# Side-chain replacements in a minibinder for a peptidase C51 domain

The target is a peptidase C51 domain-containing protein from Actinomycetota.

Target sequence: MLAILLSGPYAQPAHADAAPAPAPALRTAAFDASGYPWPAQDGWALDGHGYWEGECTSFVAWALRHDGRPRSKWPDFLGNAWHWTGSALVTMPQPGDVAQWDAGYDGADSLGHVAYVVGANAGGTYIVDEYNWYTFHRFDTRVIAPNEPSRYLRF

Starting binder: QVEEEIRKIIEKMIEQIIEQIIAFARFQGENGGSPSPENFYAFLETLLDLIRRFLKRILQVIRESQ

Computed backbone of the complex, before any changes:
């Protein structure tokens, strides 16, 4: 019965009879980012959900409220980006997961950073929508390497 | 004038504080009236940050007026 350990196909999947699911399209988010209410906030105002208009936390929280998840999963009043916790940590994010940077990690400022995962590329990189990364209180989309953020959160 | 500009900044700050308090009260009602300690701490940190940002703006107005 110890011979069972010798039969494991750990070296390579047996090119399983089913092909892997095709890589997601470049973008699969359930929201339209142009619906974010504060695309050009040049100053400081609070968004009514515990975040600053035009900052990364305000945008990602808005996206999480508009991607079809139940209200019990909406992440109001979580504080600065590095403080955020979700329901789980994930190693292979899916659209709807949140990339999180600790303060000062990989270019993030002293408050950390969060971005919304909108898709994945066949090469293993991810596509994120975010605010306040390149330009003060402005939208952008980035392709990121899997290890570029500190971790990924699922809400 | 400098005095008028500072007054407008203070009025906006007070408005933002009141709006944040109302927003947190609504959040409490939606969560059964008892926010977690972590949510309350985040709310307080944001109020402190609001005050710091508006004070920095006031000091900048004073500096620019000299």
């Amino acid at each position: 019965m110890l011979a069972i350990l010798l039969s494991g196909p750990y070296a390579q999947p047996a090119h399983a009879d089913a092909a892997p699911a095709p890589a997601p399209a470049l973008r699969t988010a359930a929201f339209d980012a142009s619906g974010y209410p504060w695309p050009a906030q040049d100053g400081w105002a609070l968004d009514g959900h515990g975040y600053w208009e035009g900052e990364c936390t305000s945008f990602v929280a808005w996206a999480l409220r508009h991607d079809g998840r139940p209200r019990s999963k909406w992440p109001d009043f979580l504080g600065n980006a590095w403080h955020w916790t979700g329901s789980a940590l994930v190693t292979m994010p899916q659209p709807g997961d949140v990339a999180q940077w600790d303060a000062g990690y990989d270019g993030a400022d002293s408050l950390g950073h969060v971005a919304y995962v909108v898709g994945a590329n066949a090469g293993g990189t991810y596509i994120v929508d975010e605010y306040n990364w390149y330009t003060f209180h402005r939208f952008d989309t980035r392709v990121i390497a899997p290890n570029e953020p500190s971790r990924y959160l699922r809400f | 004038q400098v005095e008028e500009e500072i007054r407008k900044i203070i009025e906006k700050m007070i408005e933002q504080i009141i709006e944040q308090i109302i927003a947190f009260a609504r959040f409490q009602g939606e969560n059964g009236g008892s926010p977690s300690p972590e949510n309350f701490y985040a709310f307080l940190e944001t109020l402190l940050d609001l005050i710091r940002r508006f004070l920095k703006r006031i000091l900048q107005v004073i500096r620019e007026s000299q």

Every structure and binding effect described here comes from computation, and none should be taken as a laboratory result.

1. What does L50M do to the starting design, our first incumbent? L50, on the binder's second helix, rests against the target's L46 and W52. With the replacement, predicted binding is much weaker. M50 reaches the same target residues, and the binder's E45 even gains a hydrogen bond to the target's H83, so the contacts alone do not explain the drop. One possibility is that the long, flexible methionine fits this hydrophobic patch less snugly than a branched side chain.

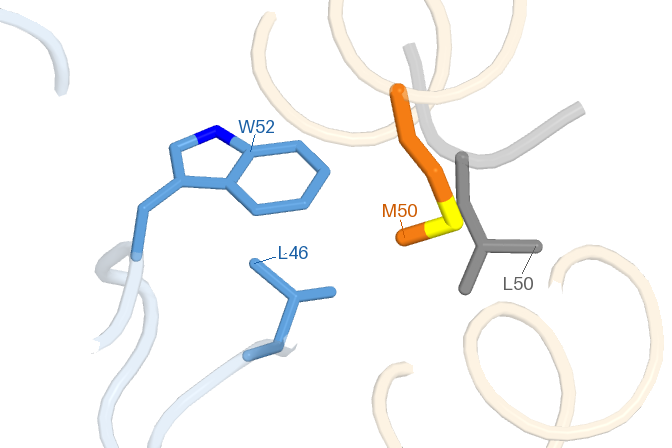
L50M beside the target's L46 and W52, with the old side chain in gray, the new one in orange and target residues in blue. Only one of the repeated predictions is pictured each time, with dashes for its possible hydrogen bonds; a bond that most other predictions lack is treated as absent in the text.

2. Does the charge reversal E11K matter? E11 lies on the binder's first helix and has no lasting contact with the target. Predicted binding is essentially unchanged, and the incumbent stays. K11 does not engage the target either, which probably explains why either charge is tolerated.

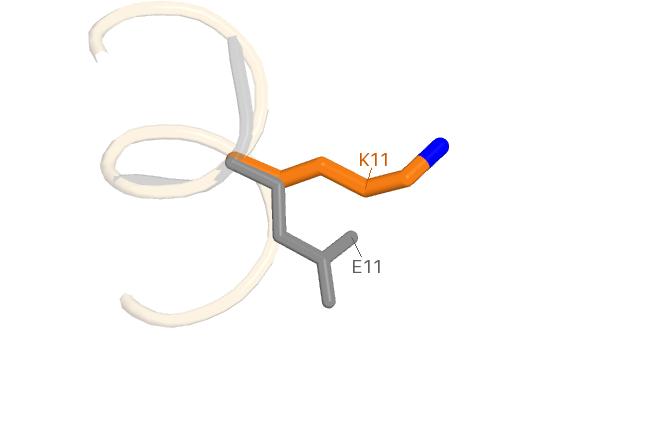
E11K, with the old binder overlaid on the new pose and no target residue near enough to draw.

3. How does the binder respond to F27R? F27, on the first helix, lies against D76 and F77 in a target loop. Predicted binding becomes far weaker, and the replacement is dropped. The variant cannot be placed on the target reliably, so there are no new contacts to read. Arginine might in principle pair with the target's D76, but the result suggests that the site depends on a flat, nonpolar ring next to the target's F77.

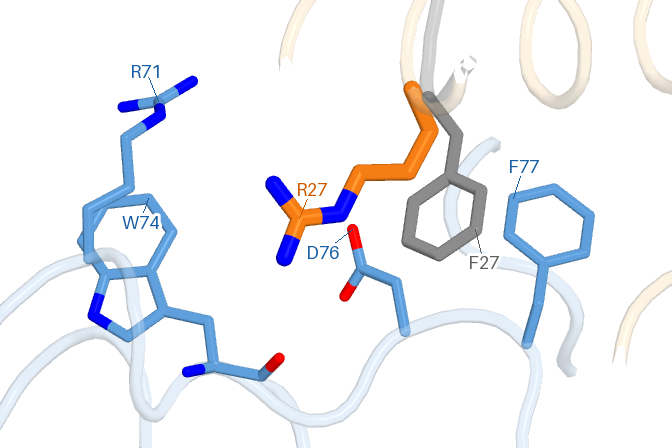
F27R overlaid on the earlier design's pose, with the target's R71, W74, D76 and F77.

4. What happens with A42V? The methyl group of A42, on the binder's second helix, touches the target's L78. The prediction is for much weaker binding, so alanine stays. Here too the modelled complex has no dependable arrangement. Valine branches right next to the backbone, and a likely explanation is that this bulk has nowhere to go where the helix passes the target loop.

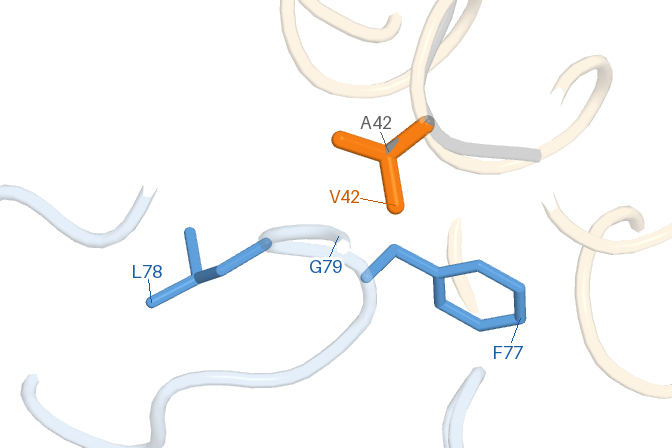
A42V overlaid on the earlier design's pose, near the target's F77, L78 and G79.

5. Does shortening an acidic side chain with E45D make a difference? In the incumbent, E45 on the second helix only grazes the target's H83. Predicted binding stays about level, and glutamate is retained. D45 has the same charge but makes no persistent contact with the target. The original touch apparently contributes little in this design.

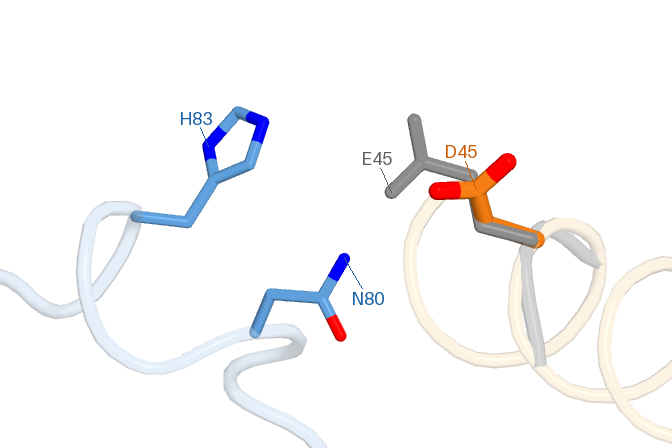
E45D with the target's N80 and H83.

6. What comes of R53W? R53, farther along the binder's second helix, lies against the target's W44 and W52 and forms a salt bridge with its E55. Binding is predicted to be weaker, and the incumbent holds. W53 still meets the target's W44 and now touches its G8 and P9, but leaves W52 and E55 behind. The binder's Q16 also loses contact with the target's A45, and its D49 loses a hydrogen bond to the target's W52. Arginine offers both a long stem for aromatic rings to rest on and a positive tip, and a neutral ring system seems unable to do both jobs.

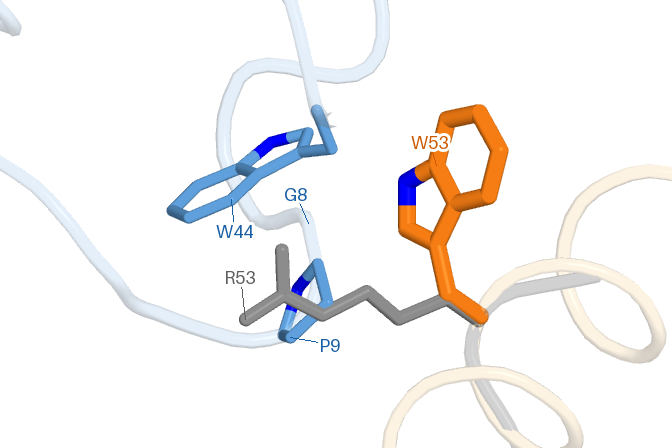
R53W, with the old binder overlaid on the new pose and the target's G8, P9 and W44 drawn.

7. What is the effect of removing a methyl group with A23G? A23, on the binder's first helix, sits against the target's G48. Predicted binding weakens sharply, and the replacement is set aside. G23 only brushes the target's G48 and F77. Because the target's glycine has no side chain, the binder's methyl probably supplies the close fit here. Glycine also tends to destabilize helices, which may add to the cost.

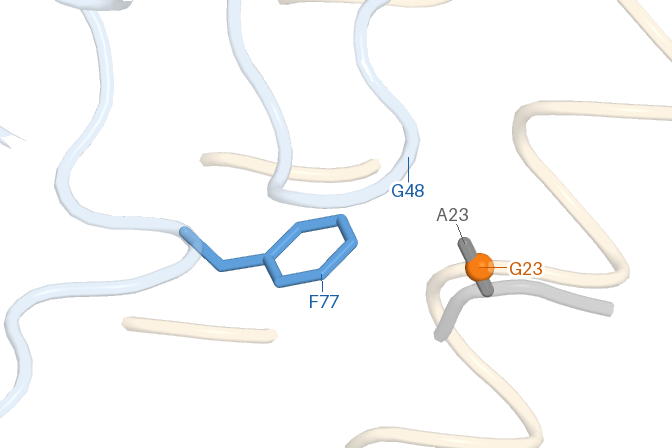
A23G with the target's G48 and F77.

8. How does L50Q fare? It puts a polar amide where the binder's leucine meets the target's L46 and W52. The result is far weaker predicted binding, so leucine remains. Q50 stays in contact with both residues, but the binder's Q16 loses its contact with the target's A45 and its hydrogen bond to the backbone of the target's L46. The bond from the binder's D49 to the target's W52 goes too. An amide is probably a poor match for this greasy surface, and the mismatch appears to disturb nearby contacts.

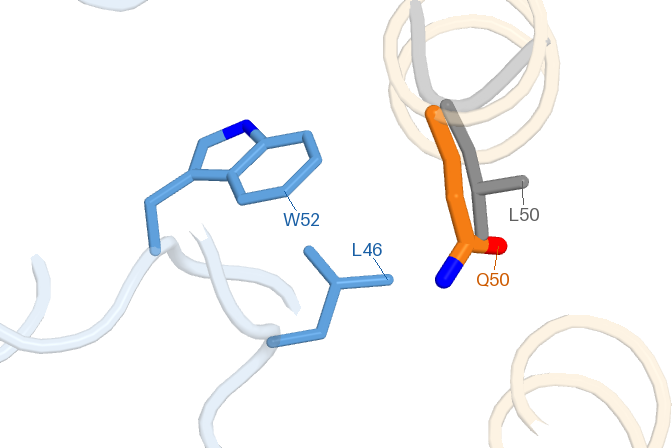
L50Q beside the target's L46 and W52, with the old binder overlaid on the new pose.

9. What does N39V change? N39, early in the binder's second helix, makes a hydrogen bond to the backbone of the target's F77. Predicted binding is much weaker, leaving the incumbent in place. V39 makes only a glancing contact with that residue. Valine's side chain cannot form hydrogen bonds, so the likely cost is the loss of a polar anchor on the loop, with little nonpolar contact in return.

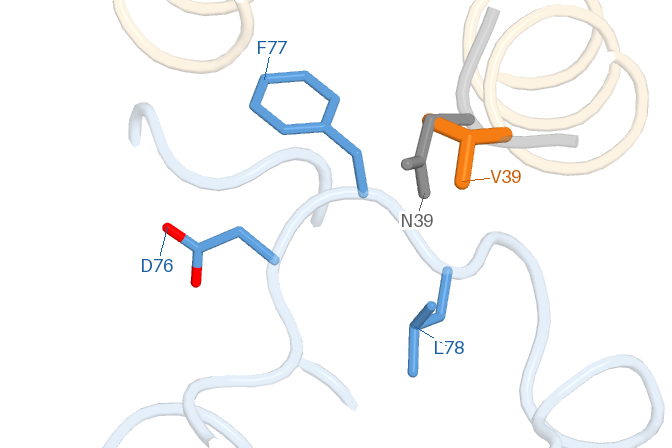
N39V with the target's D76, F77 and L78.

10. And L50E? This time an acid replaces the binder's leucine next to the target's L46 and W52. Binding is predicted to be far weaker, and the replacement is discarded. E50 touches the same residues, but the binder's D49 loses its hydrogen bond to the target's W52, and the binder's R53 loses its salt bridge with the target's E55. Shielding a charge from water against a nonpolar patch is costly, which may be the cause. Methionine, glutamine and glutamate all maintain the leucine's contacts, so merely touching the patch is evidently not enough.

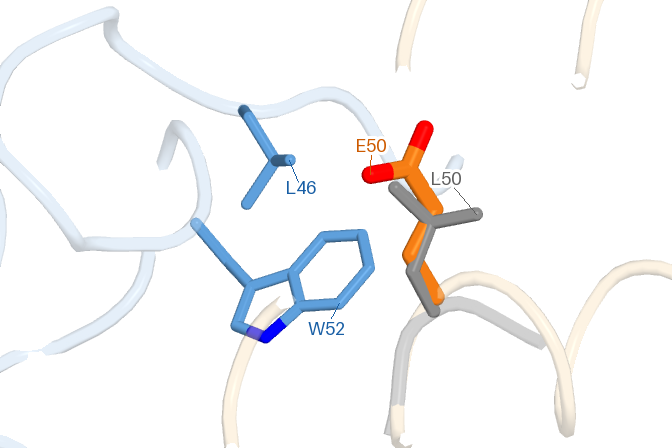
L50E beside the target's L46 and W52.

11. What follows from F24N? F24, on the binder's first helix, leans on the target's F77. Predicted binding falls steeply, and phenylalanine stays. No trustworthy placement emerges for the variant. The target's F77 is surrounded by the binder's F24, F27 and F43, and a small polar side chain presumably leaves a gap in this aromatic cradle.

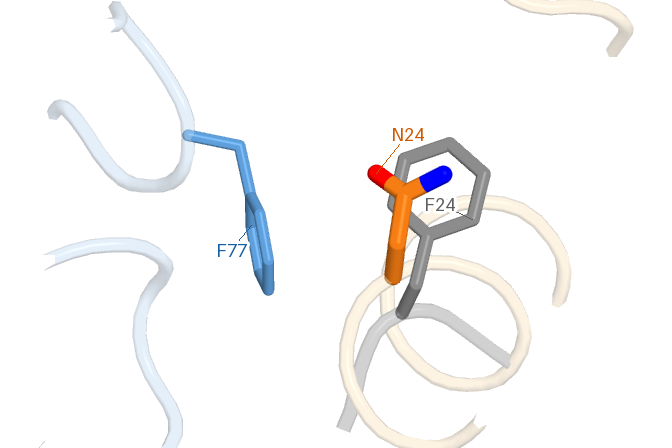
F24N overlaid on the earlier design's pose, next to the target's F77.

12. What about A42E? A longer, charged side chain replaces the binder's alanine that touches the target's L78. Predicted binding is weaker, so the incumbent is unchanged. E42 contacts the target's L78, G79 and H83 and makes a hydrogen bond to H83, yet these additions bring no net benefit. Glutamate is slimmer than valine near the backbone and can bend away, which may be why it costs less, but it probably still crowds the loop.

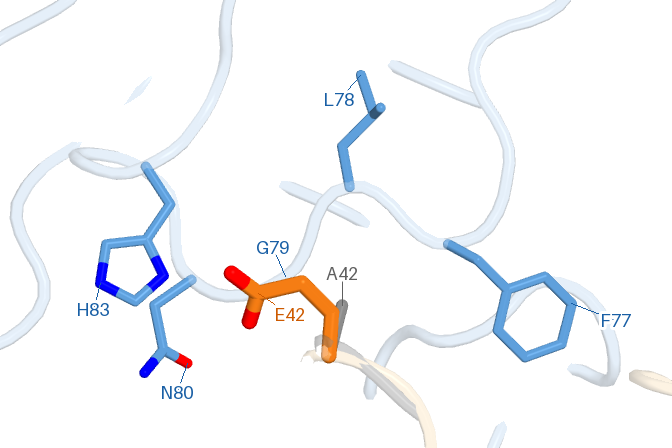
A42E with the target's F77, L78, G79, N80 and H83.

13. What does A42G do? It removes the binder's methyl group that rests on the target's L78. Predicted binding is stronger, and this variant becomes the incumbent. G42 only skims the target's F77, L78 and G79, but its neighbors rearrange. The binder's N39 moves its hydrogen bond from the backbone of the target's F77 to that of D76, and the binder's E45 gains hydrogen bonds to both the backbone and the side chain of the target's N80. Having no side chain here probably lets the helix settle against the loop, a reading that also fits the losses with valine and glutamate.

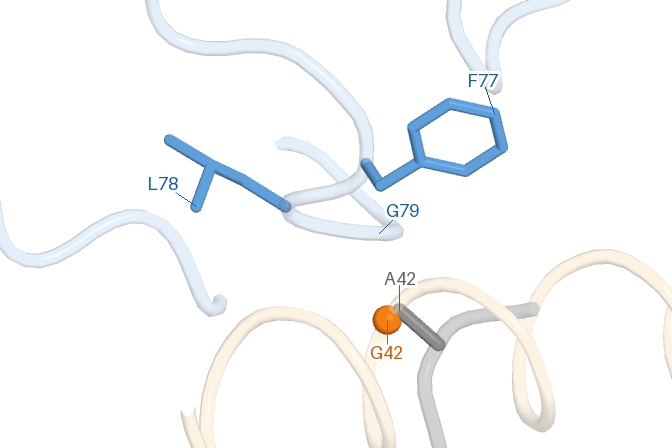
A42G with the target's F77, L78 and G79.

14. With G42 in place, how does D49Q compare? D49, on the binder's second helix, forms a hydrogen bond with the target's W52. This step gives weaker predicted binding and is not carried forward. Q49 preserves that bond, adds one to the target's N80 and lies against the W52 ring. However, the binder's Q16 loses its hydrogen bond to the backbone of the target's L46. The longer, neutral side chain may shift the binder enough to outweigh its local gains, though the contacts do not settle this.

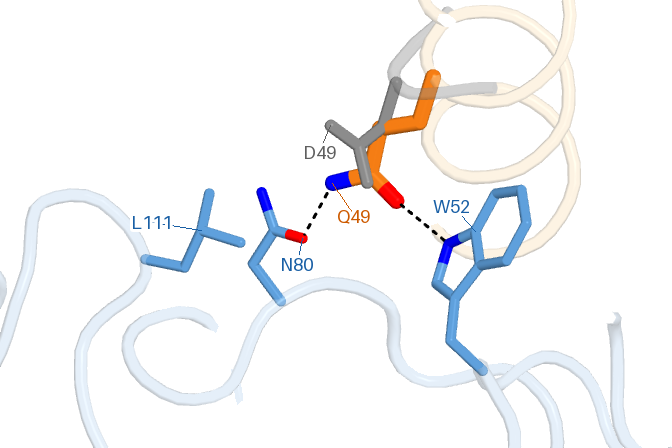
D49Q with the target's W52, N80 and L111.

15. What is the result of L50I? The binder's leucine against the target's L46 and W52 gives way to its isomer, which branches closer to the backbone. Binding is predicted to be stronger, making A42G/L50I the incumbent. I50 touches the same target residues, while the binder's T46 stops resting on the target's L46, so the contacts offer no clear reason for the gain. Taken with the other replacements here, it suggests that the patch prefers a compact, branched hydrocarbon, and that isoleucine's shape fits best in the presence of G42.

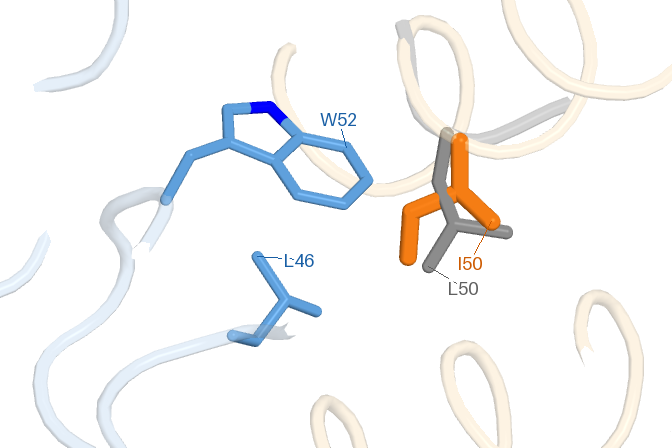
L50I beside the target's L46 and W52.

16. How does R53L turn out? The binder's arginine lies along the target's W44 and W52 and pairs with its E55. Predicted binding is weaker, and arginine is kept. L53 still touches both tryptophans but cannot form the salt bridge. The binder's Q16 and Q20 also lose their respective hydrogen bond and contact with the target's L46, and its D49 no longer bonds to the target's W52. As with tryptophan, losing the charge coincides with losses elsewhere, suggesting that the salt bridge helps hold the binder in position.

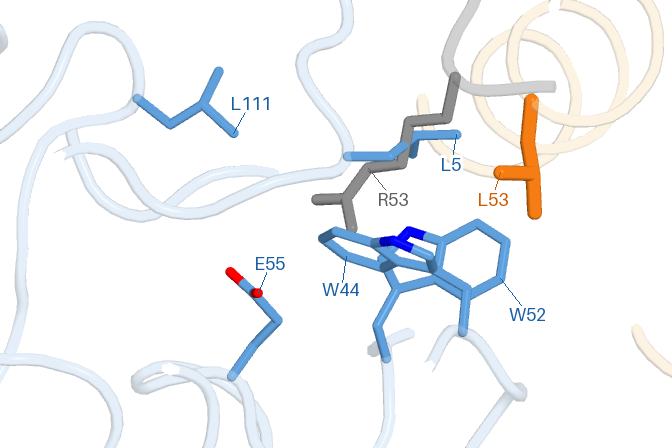
R53L with the target's L5, W44, W52, E55 and L111.

The best design overall carries A42G/L50I. Its predicted binding is much stronger than that of the starting design, and its interface is modelled with confidence.

Final binder: QVEEEIRKIIEKMIEQIIEQIIAFARFQGENGGSPSPENFYGFLETLLDIIRRFLKRILQVIRESQ

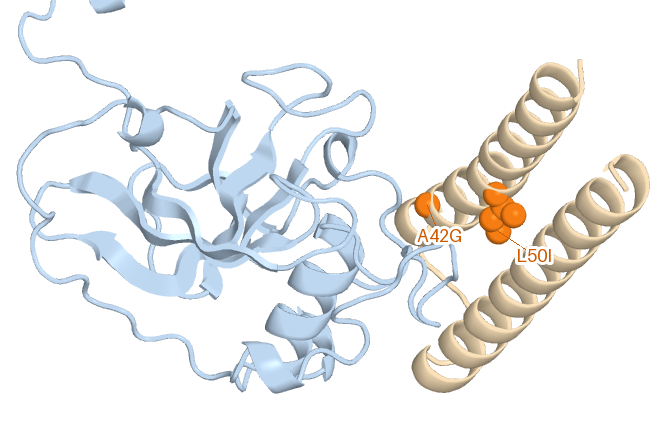
The final complex, with the target in pale blue, the binder in pale orange and the side chains that differ from the start as orange spheres.

Against this target, the predictions favor a binder that grips loops with closely fitted nonpolar side chains. On the binder, that means aromatic rings at 24 and 27 around the target's F77, alanine at 23 against its G48, and a branched hydrophobic residue at 50 against its L46 and W52, with isoleucine the best of those tried. Binder position 42 does best as glycine, leaving room for the target loop from F77 to G79.

The favored polar anchors on the binder are N39 for the target's loop backbone, D49 for its W52, and R53 for its E55 and the nearby tryptophans. In the final model, the binder's E45 also bonds to the target's N80 and H83, although it was varied only before G42 arrived. Further contacts were never tested by replacement: the binder's Q16 and Q20 meet the target's L46, E30 pairs with the target's R71, E38 bonds to the target's T85, T46 bonds to the backbone of the target's G50, and F43 and F54 rest on the target's F77 and W44, respectively.

The predictions argue against polar or charged residues in place of the binder's F24 and F27, long flexible or polar ones at 50, added bulk at 42, glycine at 23, and nonpolar substitutes for N39 or R53. They also caution against choosing a side chain simply for the contacts it adds, since the fit of the surrounding interface appears to matter more.